# Designing a minibinder for CowN

The target is CowN, a protein from Gammaproteobacteria that sustains nitrogen fixation.

Target sequence: MSSNITDRYISFCNINCDENADRLISMLEQHLNAKRGGELWLTYFHDKRAEQAKMQRDNLNFIGNQTNPLYEYFEVCEDTQALELLYKIEQECC

Its site is helical, with a hydrophobic patch beside polar and charged side chains. The binder is a helical protein of 63 residues.

Starting binder: SRLVRYYYYGAHRALREAVASYPPGELRRIVADLKRFAEANRGDPDIAVMYRVIRRLVRRHLQ

Co-folded model of the target and the binder:
């Protein structure tokens, strides 16, 4: 692996983005497991998470493709912490 | 309309900005059209979710 400072900084930023993405998906799954938002949202995200697994896409990629539904769902769940984390990921990683 | 395109291809901020670019009367017509489209496509979660996202952003903007 190259040891230049630029490569190390880029790797550091990618680790933080993946960690934050994993945390956001954990928050999503907590709401889905609690059945929040009703059947539409459970069906919607069940299908999108299954597609993610089939296509072997990581969580950051999933968030980038699902940003608008995620904002709406976390509004429906009234989860301001998830909304703030989503905004941070959108600004810093996407 | 541009709103559907921004929903599928744009960042969330871009969608909010697109909503803000329309006069209120036009936004109400767009939401009414999207509601009819979603009703014609009951059983499609992608369309239902898209409608709810745009509806909330329009309602918030017009508030």
């Amino acid at each position: 692996m190259s040891s230049n400072i630029t490569d190390r900084y880029i790797s550091f930023c990618n680790i933080n983005c993946d960690e934050n993405a994993d945390r956001l998906i954990s928050m999503l799954e907590q709401h889905l497991n609690a059945k929040r938002g009703g059947e539409l949202w459970l069906t919607y995200f069940h299908d999108k998470r299954a597609e993610q697994a089939k296509m072997q896409r990581d969580n950051l990629n999933f968030i980038g493709n699902q940003t608008n539904p995620l904002y709406e769902y976390f509004e429906v769940c009234e989860d301001t912490q998830a909304l703030e984390l989503l905004y941070k990921i959108e600004q810093e990683c996407c | 309309s541009r709103l559907v395109r921004y929903y599928y291809y744009g960042a969330h901020r871009a969608l909010r900005e697109a909503v803000a670019s329309y006069p209120p009367g036009e936004l109400r017509r767009i939401v009414a059209d999207l509601k009819r489209f979603a009703e014609a496509n009951r059983g499609d979660p992608d369309i239902a979710v898209m409608y709810r996202v745009i509806r909330r952003l329009v309602r918030r903007h017009l508030q």

On the target, Leu40, Trp41, Tyr44 and Pro69 form the patch, while Lys48, Asn68, Glu72, Glu75 and Glu90 offer polar partners. Each mutant of the binder is built on the running best and compared with it. Every structure and binding effect described here is computed rather than measured.

## Arginines around the interface

Problem: What is the expected binding outcome of arginine 13 to serine with arginine 59 to glutamate? On helix 2, Arg13 hydrogen-bonds to target Tyr87 and Gln91; on helix 4, Arg59 has no lasting target contact.

Solution: Predicted binding improves, and both mutations are kept. Ser13 only grazes target Glu90, and Glu59 stays clear. Binder Leu15 and Arg52 gain contact with target Asn68 and Trp41 respectively, and binder Arg60 shifts its salt bridge from target Glu75 to Glu72. Either mutation could be responsible.

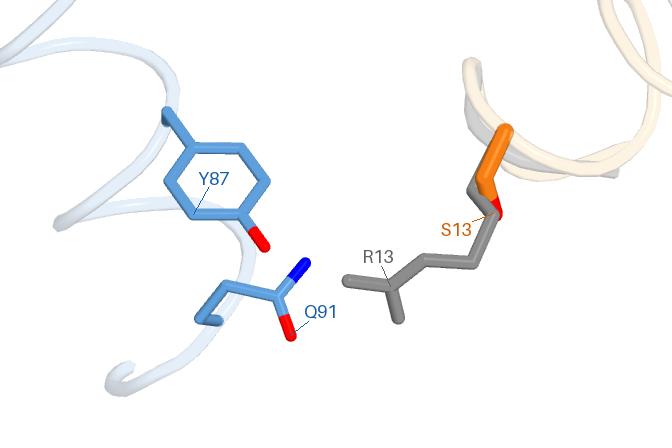
Arginine 13 (gray) to serine (orange), with target Tyr87 and Gln91 in blue. Here and below, any dashes link polar atoms that lie close in one sampled model; the text goes by what most predictions agree on, which may be fewer bonds.

Problem: In what direction, if any, would arginine 52 to valine move predicted binding? Arg52, on helix 4, rests against target Trp41.

Solution: Upward, by prediction, so the valine stays. It only brushes target Leu40 and Trp41, while binder Arg60 gains contact with target Glu75. The benefit may come from removing a charge beside the hydrophobic patch.

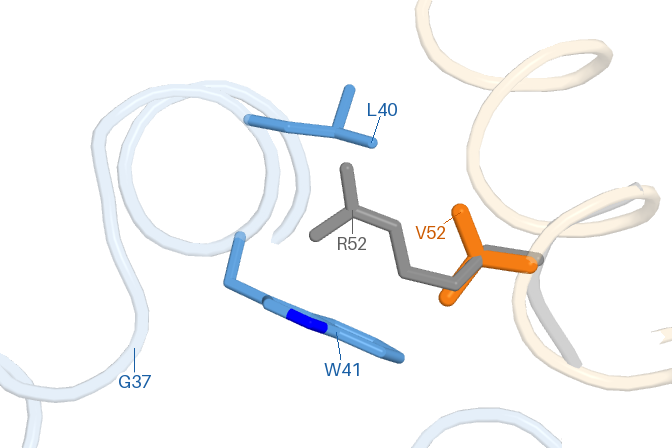
Arginine 52 to valine, near target Leu40 and Trp41.

## The hydrophobic patch

Problem: Will the target be bound less tightly after valine 49 to alanine? Val49, on helix 4, nestles among target Leu40, Trp41, Tyr44 and Pro69.

Solution: Yes, less tightly in the model, and Val49 remains. Alanine reaches only Trp41 and Tyr44, and binder Ala48 loses target Leu40. A lone methyl group probably underfills the patch.

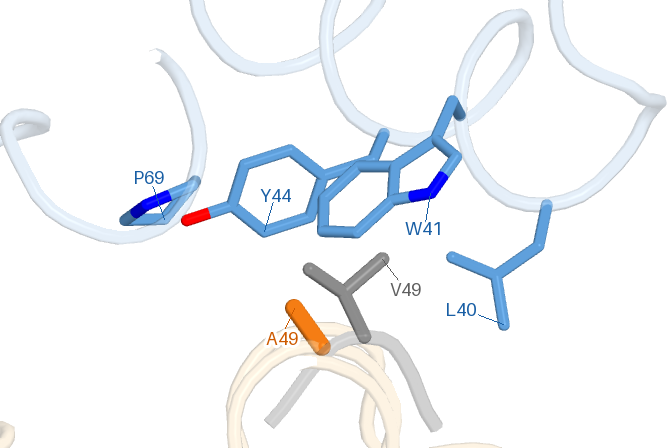
Valine 49 to alanine, among target Leu40, Trp41, Tyr44 and Pro69.

## Helix 2 and the end of helix 4

Problem: Is binding gained or reduced with serine 13 to arginine? Ser13 now has no consistent target partner.

Solution: Neither; predicted binding is about unchanged, and serine stays. The restored arginine skims target Glu90 without recovering its hydrogen bonds. This hints that the earlier gain owes more to Glu59, although that residue makes no contact to explain it.

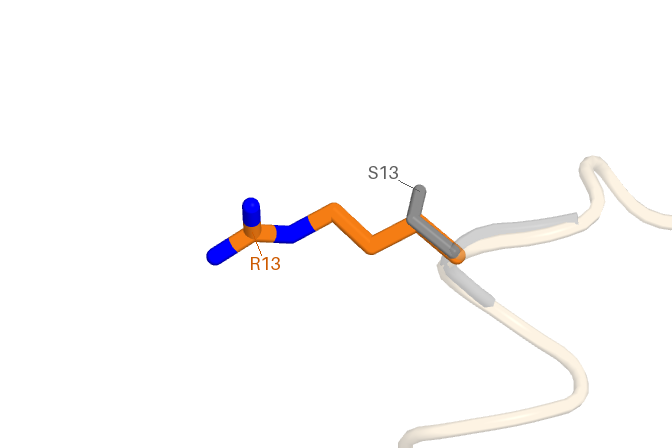
Serine 13 to arginine, with no target residue close enough to draw.

Problem: Is histidine 12 to leucine with arginine 60 to histidine harmful or helpful to the complex? His12 hydrogen-bonds to target Asn68, leans on target Tyr71 and has a backbone hydrogen bond with target Glu90. Arg60 pairs with target Glu72 and touches Glu75.

Solution: Very harmful, by prediction; neither is kept. Leu12 loses the Asn68 bond, His60 loses both glutamates, and binder Leu15 leaves Asn68. Leucine's side chain cannot hydrogen-bond, and histidine is shorter than arginine and mostly uncharged, so both mutations may contribute.

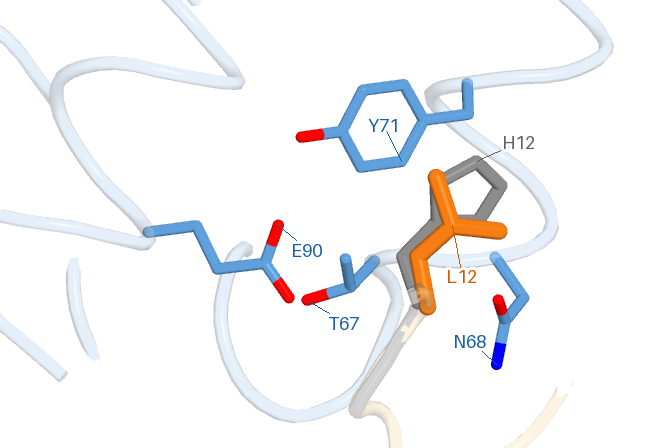
Histidine 12 to leucine, near target Asn68, Tyr71 and Glu90.

Problem: Relative to the running best, does leucine 15 to tyrosine with arginine 60 to glycine give a tighter or looser binder? Leu15 lies against target Asn68, and Arg60 engages target Glu72 and Glu75.

Solution: Much looser in the model, so the mutant is dropped. Tyr15 still meets Asn68, but Gly60 reaches neither glutamate. The lost salt bridge, glycine's tendency to loosen helices and tyrosine's bulk are all possible causes.

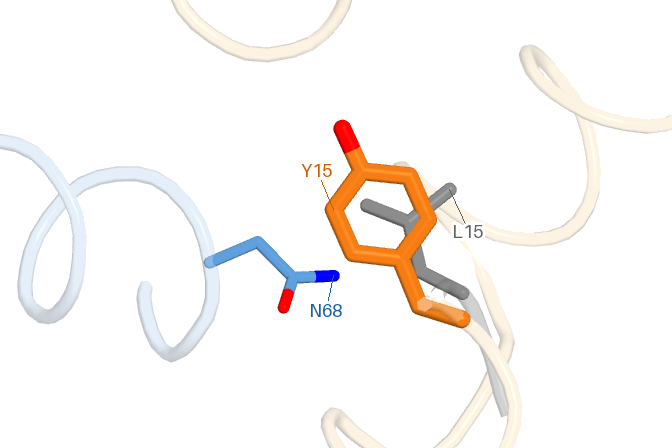
Leucine 15 to tyrosine, beside target Asn68.

## Helix 3

Problem: What is the expected binding outcome of phenylalanine 37 to leucine? Phe37 makes no sustained contact with the target.

Solution: Binding is predicted to improve, and Leu37 joins the running best. It also stays off the target, so contacts do not explain the gain. Leucine may fit better within the binder's own fold.

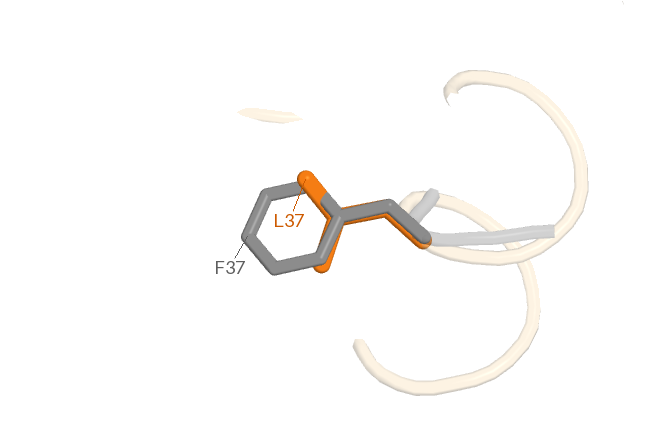
Phenylalanine 37 to leucine, with no target residue near enough to show.

## The start of helix 4

Problem: In what direction, if any, would valine 49 to tyrosine move predicted binding? Val49 touches all four residues of the target's patch.

Solution: Sharply downward, by prediction, so valine stays. Tyr49 hydrogen-bonds to the backbone of target Leu40 but loses Pro69, while binder Pro45 and Ala48 lose their target contacts. The ring probably crowds a space suited to valine.

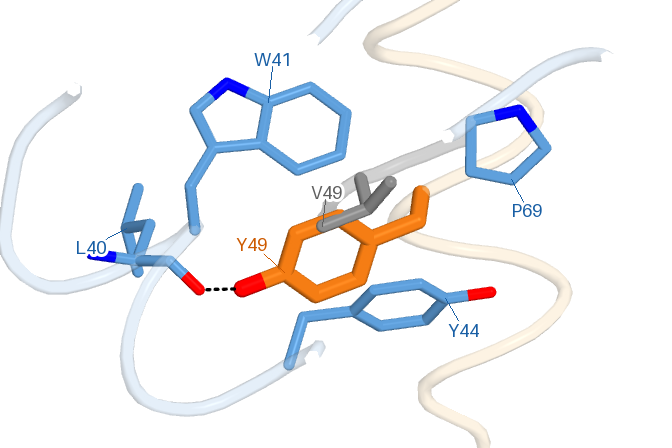
Valine 49 to tyrosine, among target Leu40, Trp41, Tyr44 and Pro69.

Problem: Will the target be bound less tightly after aspartate 46 to isoleucine? Asp46 forms a salt bridge with target Lys48.

Solution: No, about equally tightly in the model, and Asp46 remains. Ile46 only grazes target Tyr44 and Lys48, while binder Pro45 gains target Thr43. The bridge seems to add little, as is common when water competes for the charges.

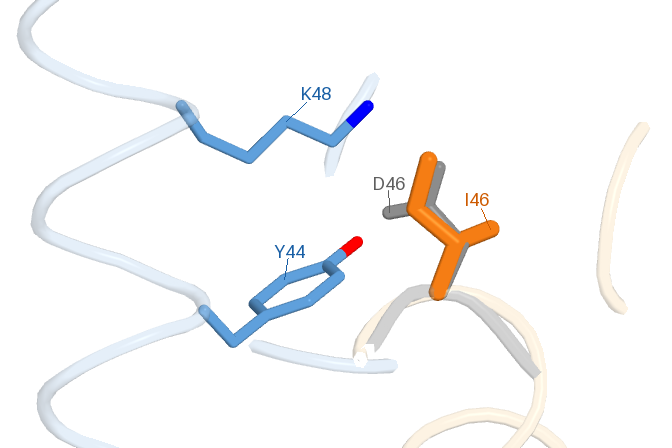
Aspartate 46 to isoleucine, near target Tyr44 and Lys48.

## The loop and the start of helix 2

Problem: Is binding gained or reduced with alanine 11 to serine? Ala11, in the loop, lightly touches target Glu90.

Solution: Neither; computed binding hardly moves, and alanine stays. Ser11 skims target Asn68 and Glu90, apparently finding no firm partner for its hydroxyl.

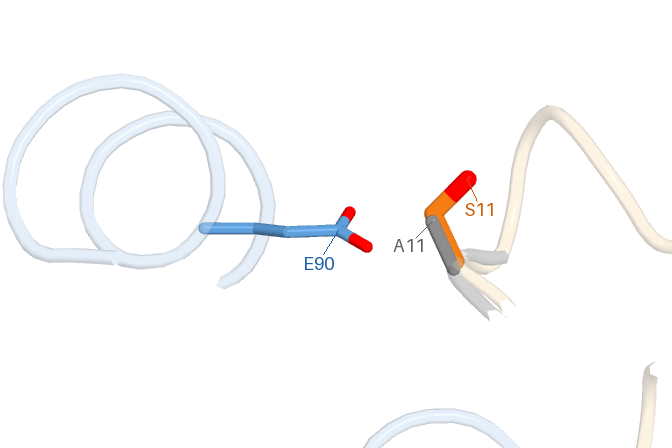
Alanine 11 to serine, near target Glu90.

Problem: Is histidine 12 to leucine alone harmful or helpful to the complex? His12 contacts target Asn68, Tyr71 and Glu90.

Solution: Harmful, by prediction, and it is not kept. Leu12 retains Tyr71 and the Glu90 backbone bond but gains nothing to replace the Asn68 bond, which may explain the decline. The larger loss in the earlier double mutant suggests that binder Arg60 matters too.

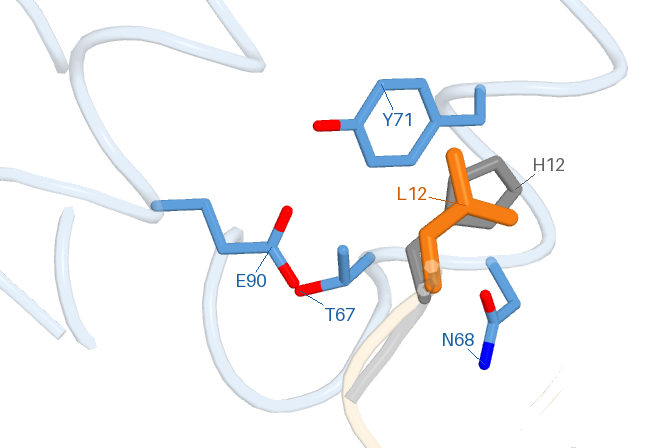
Histidine 12 to leucine, with target Thr67, Asn68, Tyr71 and Glu90.

Problem: Relative to the running best, is the histidine 12 to isoleucine mutant a tighter or looser binder? The same contacts with target Asn68, Tyr71 and Glu90 are involved.

Solution: Neither; predicted affinity roughly matches, and His12 stays. Ile12 also loses the Asn68 bond but adds contact with target Tyr87, and binder Gly10 gains a backbone hydrogen bond to Asn68. These additions plausibly supply the compensation that leucine lacks.

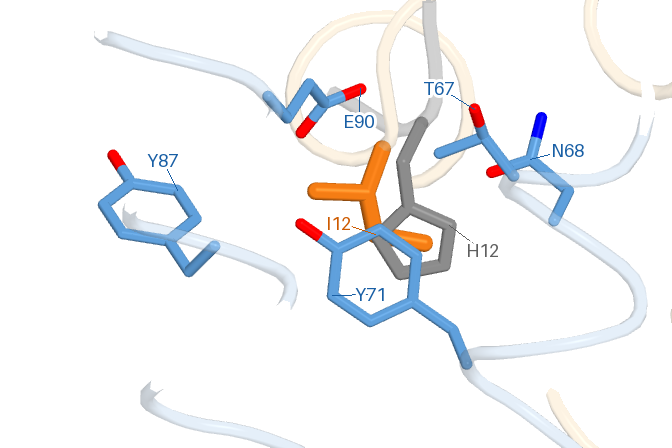
Histidine 12 to isoleucine, near target Asn68, Tyr71, Tyr87 and Glu90.

## Along helix 4

Problem: What is the expected binding outcome of valine 52 to phenylalanine? Val52 brushes target Leu40 and Trp41.

Solution: Predicted binding is about unchanged, so valine remains. Phe52 lies against target Trp41, Glu72 and Val76 without evident benefit. Being rid of arginine here seems to matter more than covering extra surface.

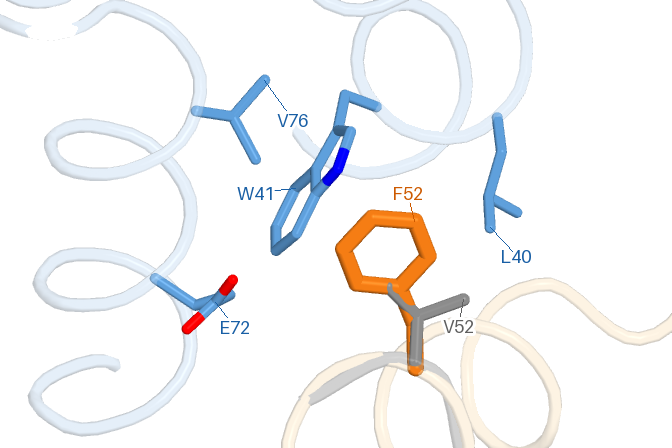
Valine 52 to phenylalanine, near target Leu40, Trp41, Glu72 and Val76.

Problem: In what direction, if any, would valine 49 to leucine with arginine 56 to methionine move predicted binding? Val49 sits in the target's patch, and Arg56 forms a salt bridge with target Glu72.

Solution: Downward in the model; neither is kept. Leu49 retains the patch contacts, but binder Pro45 loses target Tyr44. Met56 touches target Glu72 and Val76 without pairing charges. Crowding or the lost bridge may outweigh new contacts from binder Val52 and Leu57.

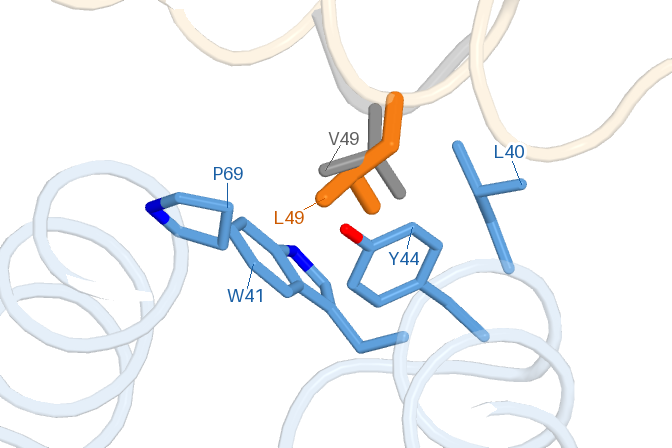
Valine 49 to leucine, among target Leu40, Trp41, Tyr44 and Pro69.

Problem: Will the target be bound less tightly after aspartate 46 to glutamate? Asp46 pairs with target Lys48.

Solution: No, about equally tightly by prediction, and aspartate stays. Glu46 preserves the bridge, and binder Pro45 gains target Thr43. Together with the isoleucine result, this suggests a tolerant position.

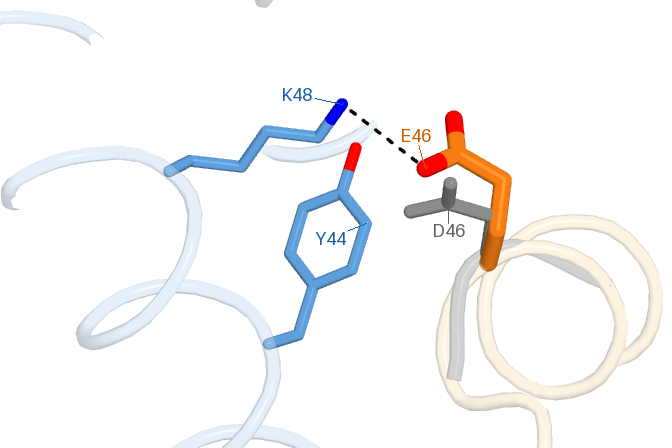
Aspartate 46 to glutamate, near target Tyr44 and Lys48.

## Around target Asn68 and Tyr44

Problem: Is binding gained or reduced with leucine 15 to serine? Leu15, on helix 2, rests on target Asn68.

Solution: Greatly reduced in the model, so leucine remains. Ser15 hydrogen-bonds to Asn68, but that probably cannot replace leucine's nonpolar bulk, which may both shield the interface and support the binder's fold.

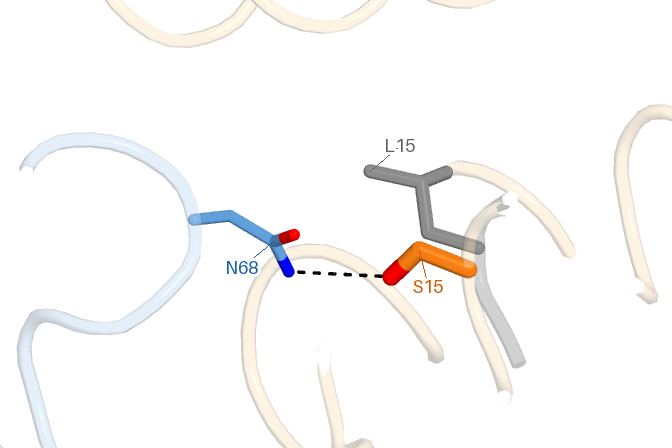
Leucine 15 to serine, beside target Asn68.

Problem: Is histidine 12 to asparagine with proline 45 to leucine harmful or helpful to the complex? His12 contacts target Asn68, Tyr71 and Glu90, and Pro45, on helix 4, touches target Tyr44.

Solution: Neither; the prediction is roughly neutral, and the running best stands. Asn12 keeps histidine's contacts, Leu45 meets target Thr43 and Tyr44, and binder Gly10 bonds to Asn68. The amide plausibly stands in for histidine, though the two mutations could mask each other.

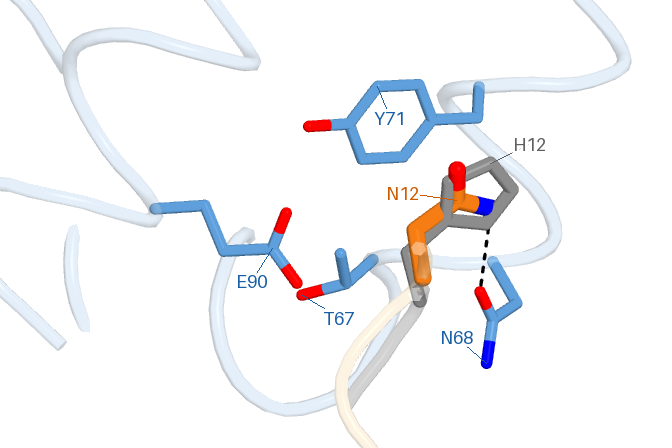
Histidine 12 to asparagine, near target Asn68, Tyr71 and Glu90.

## The whole interface

The best design carries arginine 13 to serine, phenylalanine 37 to leucine, arginine 52 to valine and arginine 59 to glutamate. Its predicted binding is far better than the starting binder's, and its interface is modelled with confidence.

Best binder: SRLVRYYYYGAHSALREAVASYPPGELRRIVADLKRLAEANRGDPDIAVMYVVIRRLVERHLQ

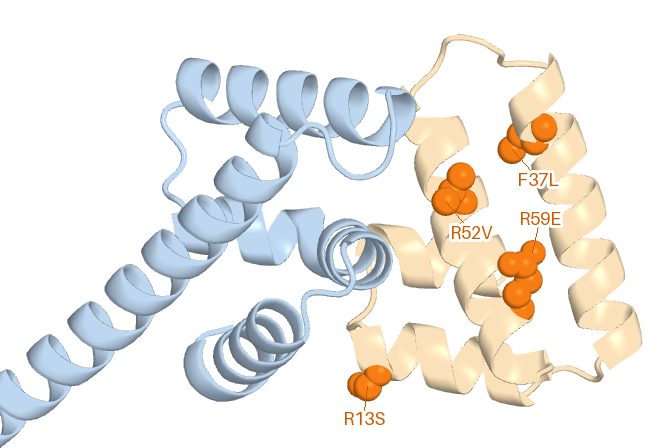
The final complex, with the target pale blue, the binder pale orange and side chains that differ from the start as orange spheres.

The predictions favor valine at binder position 49 to fit the target's hydrophobic patch, leucine at 15 against target Asn68, and arginine at 60, and possibly 56, to pair with target Glu72. Position 12 suits a side chain that hydrogen-bonds to Asn68, or isoleucine with its compensating contacts. Binder Tyr7 and Val53 also meet Asn68 but are untested.

A nonpolar residue at 52 and leucine at 37 are also favored, while 11, 13 and 46 tolerate the substitutions tried. The predictions argue against alanine or tyrosine at 49, serine at 15, leucine at 12 and arginine at 52. On this target, a new hydrogen bond appears to be a poor trade for well-fitted nonpolar packing.